The surface that this nanobody covers on deoxyuridine 5'-triphosphate nucleotidohydrolase is made of strands, loops and a little helix, with nonpolar side chains lying among polar and charged ones.

Target sequence: MKVKIINRSDFELPKYETSQSAGVDLKANIKEPIHLESLERCLVKTGLFIELPFGVEAQVRPRSGLALKKGITVLNSPGTIDADYRGEIGVILVNLSKETFTINSGDRIAQLVLAQHEQAEWQEEDTLTETQRGEGGFGSTGQ

Starting nanobody, numbered sequentially along its chain: QVQLQESGGGLVQAGGSLRLSCAASGNIDLLYIMGWYRQAPGKEREFVAAINLEGLAAYADSVKGRFTISRDNAKNTVYLQMNSLKPEDTAVYYCASLTIDYWGQGTQVTVSS

Predicted structure:
Amino acid sequence: MKVKIINRSDFELPKYETSQSAGVDLKANIKEPIHLESLERCLVKTGLFIELPFGVEAQVRPRSGLALKKGITVLNSPGTIDADYRGEIGVILVNLSKETFTINSGDRIAQLVLAQHEQAEWQEEDTLTETQRGEGGFGSTGQ
Amino acid sequence: QVQLQESGGGLVQAGGSLRLSCAASGNIDLLYIMGWYRQAPGKEREFVAAINLEGLAAYADSVKGRFTISRDNAKNTVYLQMNSLKPEDTAVYYCASLTIDYWGQGTQVTVSS
């Protein structure tokens, strides 16, 4: 899909690594290195601003390799970028390791993933179609 | 393939305690960093606590000293012990894998004055 972007960073626009990639890497756009101590958190700016189509949100997600290998994860809530948000994309990082982690400008610190969302049009019913799971299919994600 | 199921929410008087549980299933590499978030009506979702596989934990300033995150790796379960509860703690509490940004459906906590 087409997404308007303003790039005030020192880096090229993010790109998908393959045609099947779900997200793009976000890079830190900072003046000086950040030394993130154990249990510290920081807001890291990206220099990027986006305008999403209606019904689309962008999510800032951790890079799983960074989380697993370095104990660095992203604290941003899911759906941190709505279609009406025009502010700079920021990444809140926390260090859940015992070692200091250094963030340099241009480091790949998170992923940005686009997601479509829907609004329900309720059709009120007295009964629902039965399934093998029935009422026993309620998990953390529901049906 | 990660599944997260929260439990332990409910109604409690101010000053009381609750313990939330998050039963997780999936590859342990996808559950390396686990956490709790909360969302009060009309507010943005906010960070509460996170814990890595080795037990190192971080907390939001608003809950330090009152809440304790822990995990039982043999059961793949993460806990949030909430003490000295305040009406401001009223929210839906979500369990999450912060390794892969995967979220449970949440459990309601209501603290009455």
């Amino acid at each position: 899909m087409k997404v308007k972007i303003i790039n005030r960073s020192d880096f090229e626009l993010p790109k998908y690594e393959t045609s099947q990639s779900a997200g793009v890497d976000l890079k830190a756009n900072i003046k000086e290195p950040i030394h993130l101590e154990s249990l510290e958190r920081c807001l890291v700016k990206t220099g990027l601003f986006i305008e999403l189509p209606f019904g689309v949100e962008a999510q800032v997600r951790p890079r799983s390799g960074l989380a697993l290998k370095k104990g660095i994860t992203v604290l941003n809530s899911p759906g941190t970028i709505d279609a009406d948000y025009r502010g700079e994309i920021g990444v809140i990082l926390v260090n859940l390791s015992k070692e200091t982690f250094t963030i340099n400008s241009g480091d790949r610190i998170a992923q940005l993933v686009l997601a479509q969302h829907e609004q329900a049009e309720w059709q009120e019913e007295d009964t629902l179609t039965e399934t093998q799971r029935g009422e026993g299919g309620f998990g953390s994600t529901g049906q | 393939q990660v599944q997260l199921q929260e439990s332990g929410g409910g109604l409690v008087q101010a000053g009381g305690s609750l313990r939330l549980s998050c039963a997780a299933s999936g590859n342990i590499d996808l559950l390396y960093i686990m956490g709790w978030y909360r969302q009060a009506p009309g507010k943005e979702r906010e960070f509460v606590a996170a814990i890595n596989l080795e037990g190192l934990a971080a907390y939001a300033d608003s809950v330090k000293g009152r809440f304790t995150i822990s995990r039982d790796n043999a059961k793949n379960t993460v806990y949030l012990q909430m003490n000295s509860l305040k009406p401001e703690d009223t929210a839906v509490y979500y369990c999450a894998s912060l390794t892969i940004d995967y979220w449970g459906q949440g459990t309601q906590v209501t603290v009455s004055s």

On the target, the nanobody's CDR1 loop reaches the helical Ala67 and Leu68, CDR2 lies against Leu39, Arg41 and Leu96, CDR3 meets Arg61, Pro62 and Thr73, and the framework covers Leu75 and Pro78. All structures and binding changes described here are computed predictions, not observations. Each mutant is built on the best design so far and compared with it.

## Mutant 1

Tyr32Leu, Leu56Phe, Thr99Val and Asp101Gly together are predicted to impair binding greatly. The original residues include Tyr32, resting on target Leu68, and Asp101, forming a salt bridge with target Arg61. The mutant cannot be placed reliably, and no single replacement can be blamed.

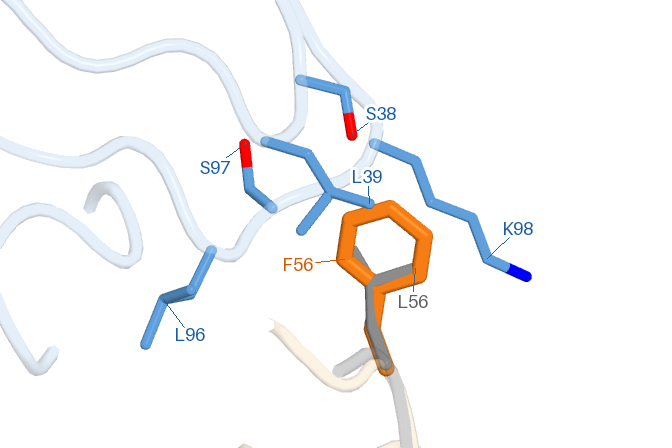
Leu56Phe near target Leu39, Leu96 and Ser97, with the old side chain gray, the new one orange and target residues blue. Here and below, any dashes link polar atoms that lie close in one sampled model; only those that persist from model to model count as bonds in the text.

## Mutant 2

Combining Asp29Met, Tyr32Ile, Leu56Val and Thr99Leu is also predicted to impair binding severely. Both CDR1 contacts with target Leu68 are altered, and valine may be too short to follow Leu56 across target Leu39, Leu96 and Ser97. An uncertain pose leaves this unresolved.

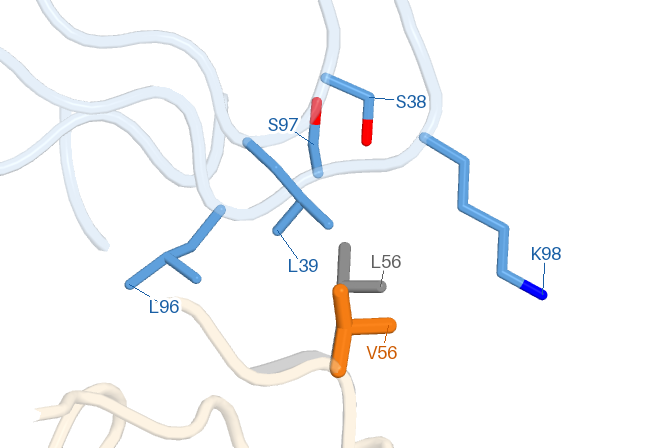
Leu56Val, overlaid on the earlier pose, near target Leu39, Leu96 and Ser97.

## Mutant 3

With Asn52Arg, Ala58Lys, Thr99Val and Asp101Gly, predicted binding is much impaired. Binder Asn52 originally hydrogen-bonds to the backbone of target Leu96. Two long, positive side chains may suit that nonpolar neighbourhood poorly, but no dependable structure emerges to show it.

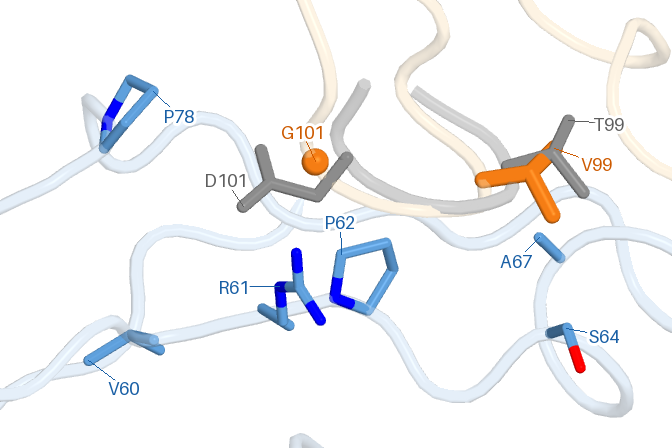
Asp101Gly and Thr99Val, overlaid on the earlier pose, near target Arg61, Pro62 and Ala67.

## Mutant 4

Tyr32Lys alone is predicted to impair binding. The CDR1 tyrosine lies against target Leu68, whereas the lysine mutant has no well-defined pose. A flexible, charged chain is probably a poorer cover for leucine than an aromatic ring.

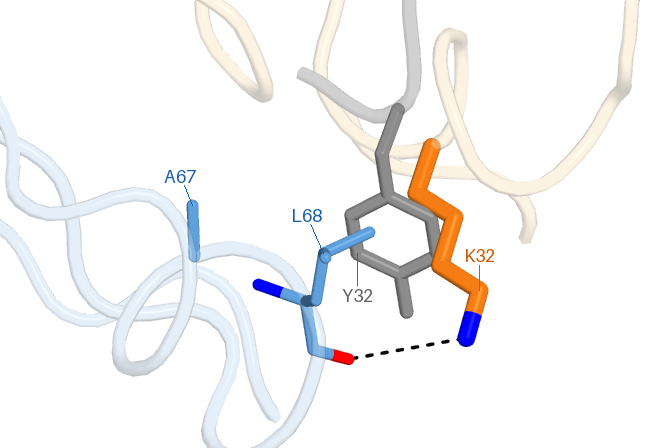
Tyr32Lys beside target Ala67 and Leu68.

## Mutant 5

A large impairment of binding is predicted for Asp29Gln, Asn52Gln, Leu56Tyr and Thr99Val. Glutamine keeps the amide of Asn52 but lengthens it, which could misplace the hydrogen bond to target Leu96. With four replacements and no trustworthy pose, that remains conjecture.

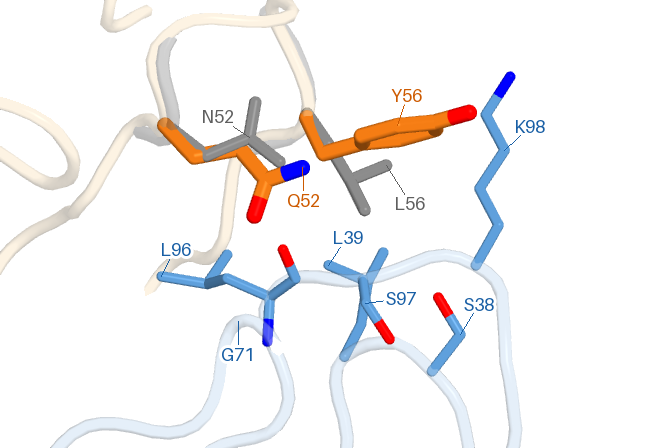
Leu56Tyr and Asn52Gln, overlaid on the earlier pose, near target Leu39, Leu96 and Ser97.

## Mutant 6

Leu98Ile, in CDR3, is predicted to impair binding sharply. Leu98 both nestles against target Thr73 and makes a backbone hydrogen bond to it. The mutant's placement is uncertain, but isoleucine branches closer to the main chain and might disturb this close approach.

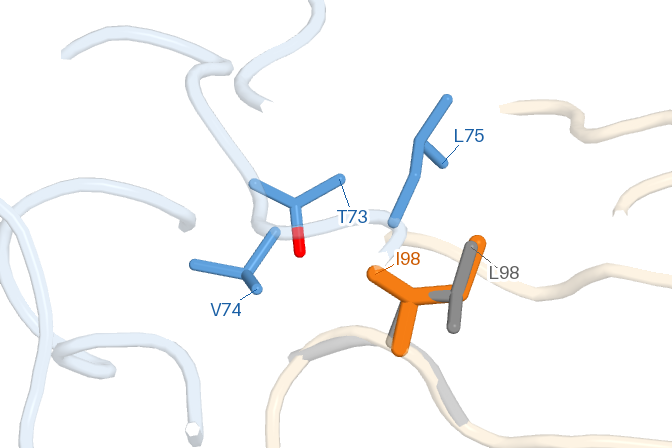
Leu98Ile, overlaid on the earlier pose, beside target Thr73, Val74 and Leu75.

## Mutant 7

For Ile33Lys, the prediction is greatly impaired binding. The CDR1 isoleucine sits among target Ala67, Gly71, Thr73 and Leu96, and no reliable pose survives its replacement. That patch offers no negative charge to compensate a buried lysine, which may explain the loss.

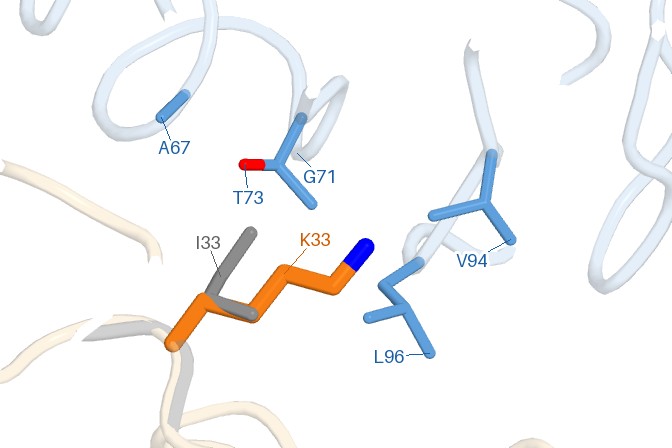
Ile33Lys, overlaid on the earlier pose, among target Ala67, Gly71, Thr73 and Leu96.

## Mutant 8

Ala50Asn is predicted to impair binding heavily. This CDR2 alanine only grazes target Leu96, so its contacts explain little, and the mutant's pose is unresolved. There may simply be no room for a larger side chain.

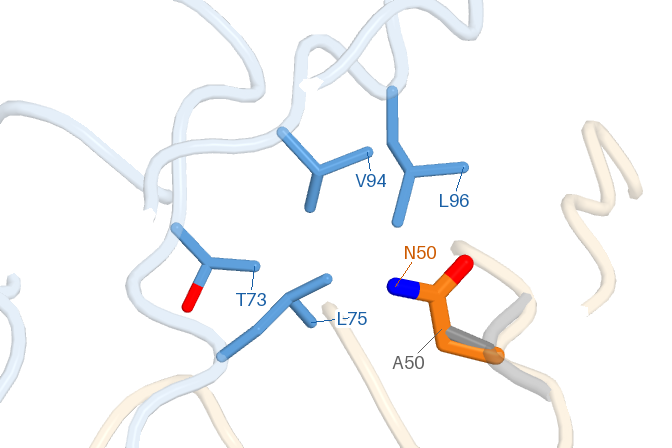
Ala50Asn, overlaid on the earlier pose, near target Leu75, Val94 and Leu96.

## Mutant 9

Tyr32Trp, Ile33Trp, Leu98Phe and Tyr102Arg are jointly predicted to impair binding substantially. Tyr102 has no steady contact, but the other three already touch the target between them at Leu68, Thr73 and nearby residues. Enlarging all three could crowd the interface, although no credible pose confirms this.

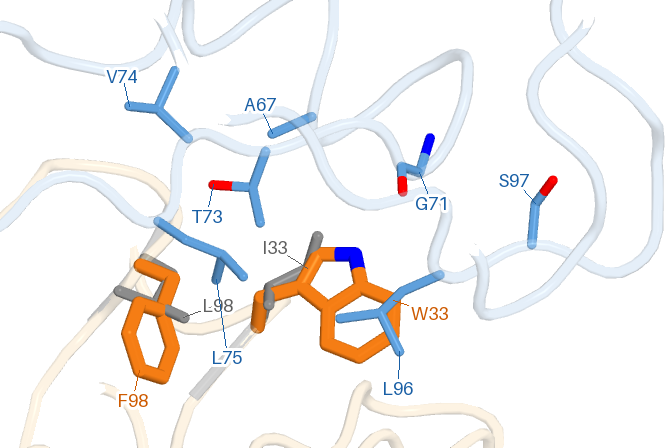
Ile33Trp and Leu98Phe, overlaid on the earlier pose, near target Ala67, Thr73 and Leu96.

## Mutant 10

Binding is predicted to be far weaker with Asp29Tyr, Asn52Tyr, Ala58Trp and Thr99His. The set removes the amide that bonds to target Leu96 and adds four rings. Excess bulk is plausible, but the complex is too uncertain to locate a cause.

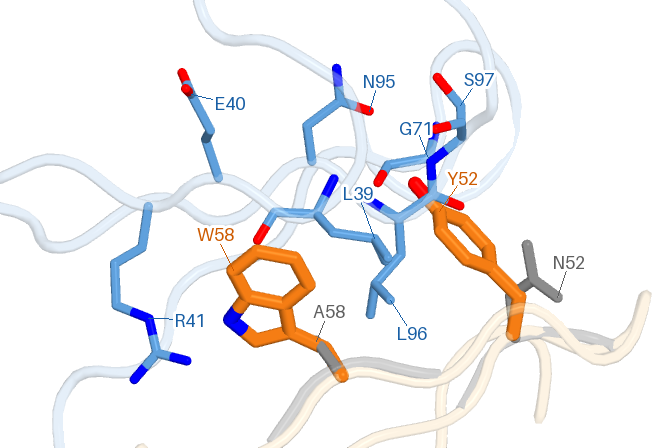
Asn52Tyr and Ala58Trp, overlaid on the earlier pose, near target Leu39, Arg41 and Leu96.

## Mutant 11

Asp101Tyr is predicted to improve binding greatly. The CDR3 tyrosine keeps contact with target Arg61 and Pro62 and adds Pro78. The salt bridge disappears, as does the hydrogen bond from binder Tyr37 to the backbone of target Leu75. Aromatic rings pack well against arginine and proline, which apparently outweighs both losses. This becomes the best design so far.

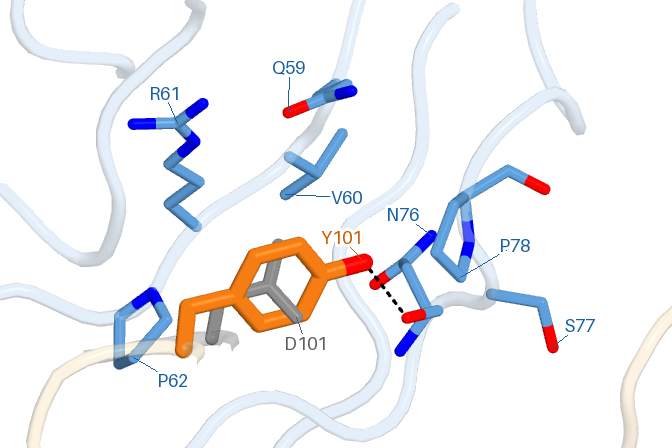
Asp101Tyr beside target Arg61, Pro62 and Pro78.

## Mutant 12

Ala50Tyr is predicted to impair binding severely. The alanine's faint contact with target Leu96 gives way to an undetermined pose. As with asparagine, the result suggests a tight space. Alanine stays.

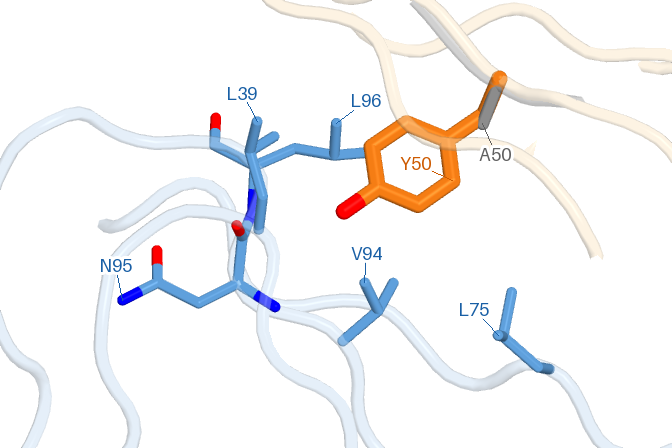
Ala50Tyr, overlaid on the earlier pose, near target Leu75, Val94 and Leu96.

## Mutant 13

Ala58Val, in CDR2, is predicted to improve binding. Where alanine only brushes target Leu39, Val94 and Leu96, valine presses against all three, probably filling a small hydrophobic gap. Binder Tyr37 regains its hydrogen bond, and binder Leu56 trades target Leu39 for Lys98. Val58 is carried forward with Tyr101.

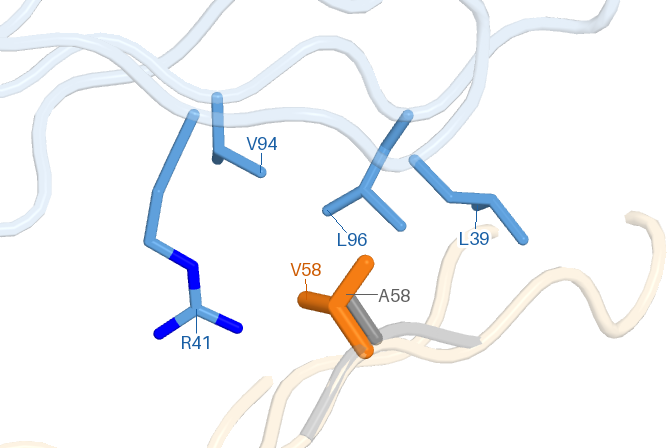
Ala58Val against target Leu39, Val94 and Leu96.

## Mutant 14

Tyr101Gly is predicted to impair binding. Firm contact with target Arg61, Pro62 and Pro78 dwindles to light touches on Arg61, Pro62 and Ser77, while binder Leu56 shifts back from target Lys98 to Leu39. This suggests that the ring itself contributes, and it is retained.

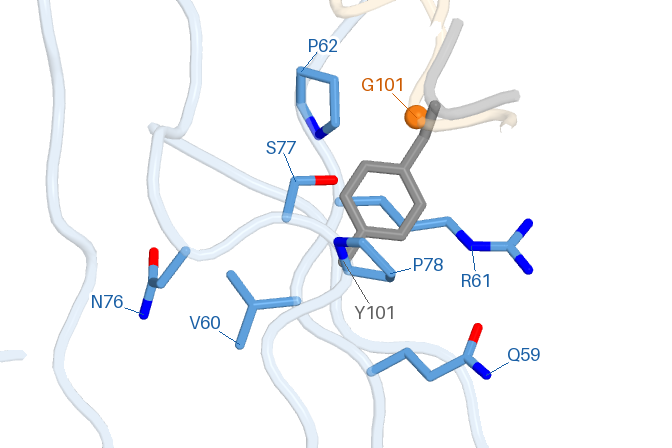
Tyr101Gly near target Arg61, Pro62, Ser77 and Pro78.

## Mutant 15

Together, Ile28Lys and Leu30Glu in CDR1 and Leu53Trp and Glu54Asp in CDR2 are predicted to improve binding. None touches the target steadily before or after, and binder Tyr101 loses its contact with target Pro78, so the contacts do not explain the gain. All four enter the best design so far, with none individually credited.

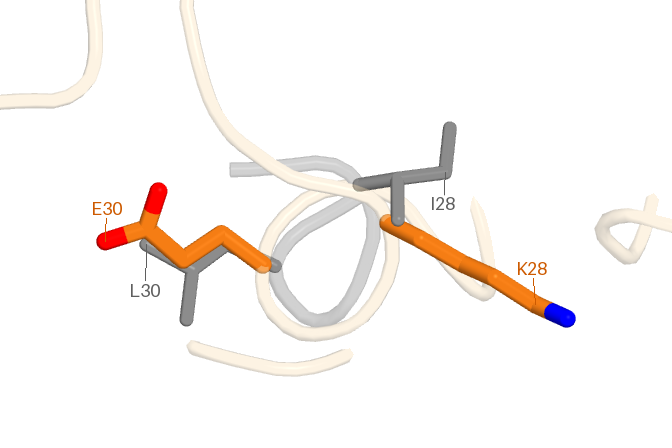
Ile28Lys and Leu30Glu, with no target residue close enough to be drawn.

## Mutant 16

Ala57Tyr, Tyr59Asp, Thr99Trp and Tyr101Ile bring a large predicted impairment of binding. Beforehand, binder Tyr59 makes a backbone hydrogen bond to target Arg41, Thr99 rests on Ala67, and Tyr101 covers Gln59, Arg61 and Pro62. Losing that ring may contribute, but the mutant lacks a reliable pose and the effects cannot be separated.

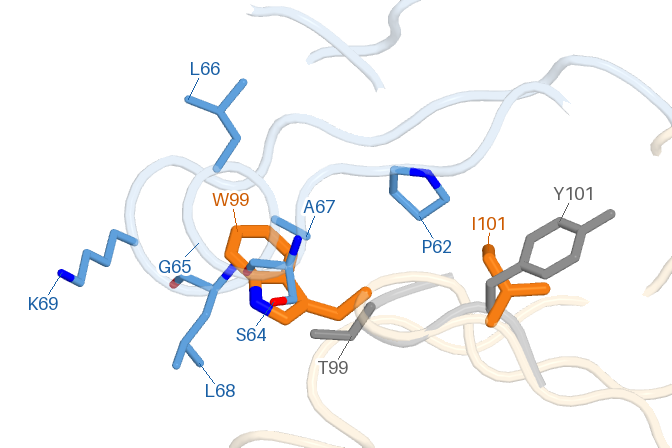
Tyr101Ile and Thr99Trp, overlaid on the earlier pose, near target Pro62, Ser64 and Ala67.

## Mutant 17

Tyr101Trp leaves predicted binding essentially unchanged. Tryptophan keeps target Arg61 and Pro62 and exchanges Gln59 for Val74 and Pro78, while binder Glu44 gains contact with target Thr80. Either ring seems to serve, with no clear benefit from the larger one, and tyrosine stays.

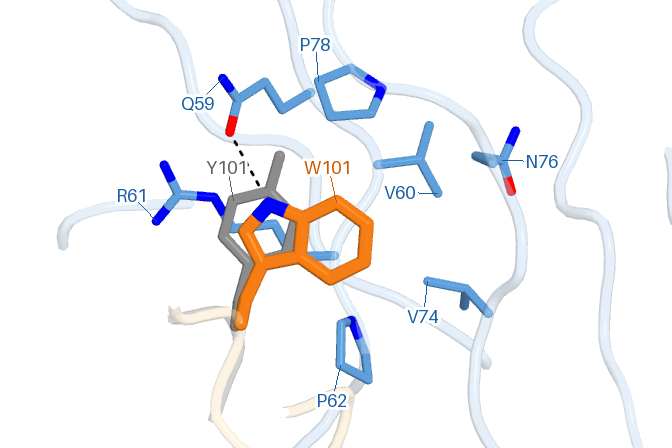
Tyr101Trp beside target Arg61, Pro62, Val74 and Pro78.

## The resulting design

The best design overall is mutant 15, carrying Ile28Lys, Leu30Glu, Leu53Trp, Glu54Asp, Ala58Val and Asp101Tyr. It is predicted to bind far better than the starting nanobody, with a confidently modelled interface.

Final sequence: QVQLQESGGGLVQAGGSLRLSCAASGNKDELYIMGWYRQAPGKEREFVAAINWDGLAVYADSVKGRFTISRDNAKNTVYLQMNSLKPEDTAVYYCASLTIYYWGQGTQVTVSS

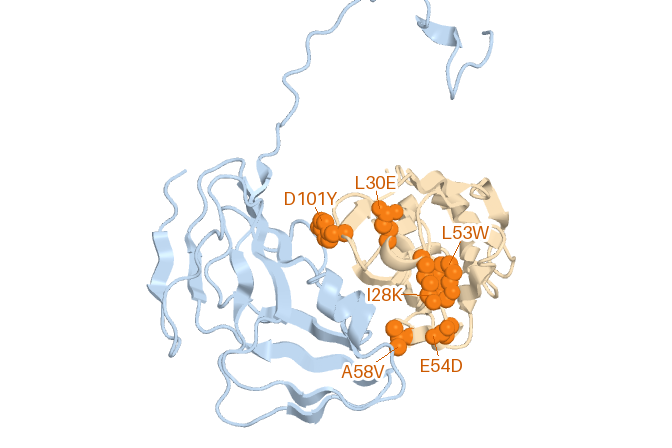
The whole final complex, with the target pale blue, the binder pale orange and side chains that differ from the start as orange spheres.

For this target, the predictions favor an aromatic ring at binder position 101, against target Arg61 and Pro62, over a salt-bridging aspartate or a glycine. They also favor a compact hydrophobic side chain, valine, at binder position 58, against target Leu39, Val94 and Leu96. The replacements at 28, 30, 53 and 54 help only as a tested group, for unknown reasons.

Elsewhere, they favor keeping binder Tyr32 on target Leu68, nonpolar Ile33 on the patch around Thr73, Leu98 on Thr73 itself, and a small alanine at 50. Binder Asn52, Leu56 and Tyr59 also carry the interface but are changed only in combinations, and the framework contacts of Tyr37, Arg45, Phe47 and Trp103 go untested. The changes to avoid, by these predictions, are lysine at 32 or 33, isoleucine at 98, added bulk at 50, and replacing several contacting residues at once.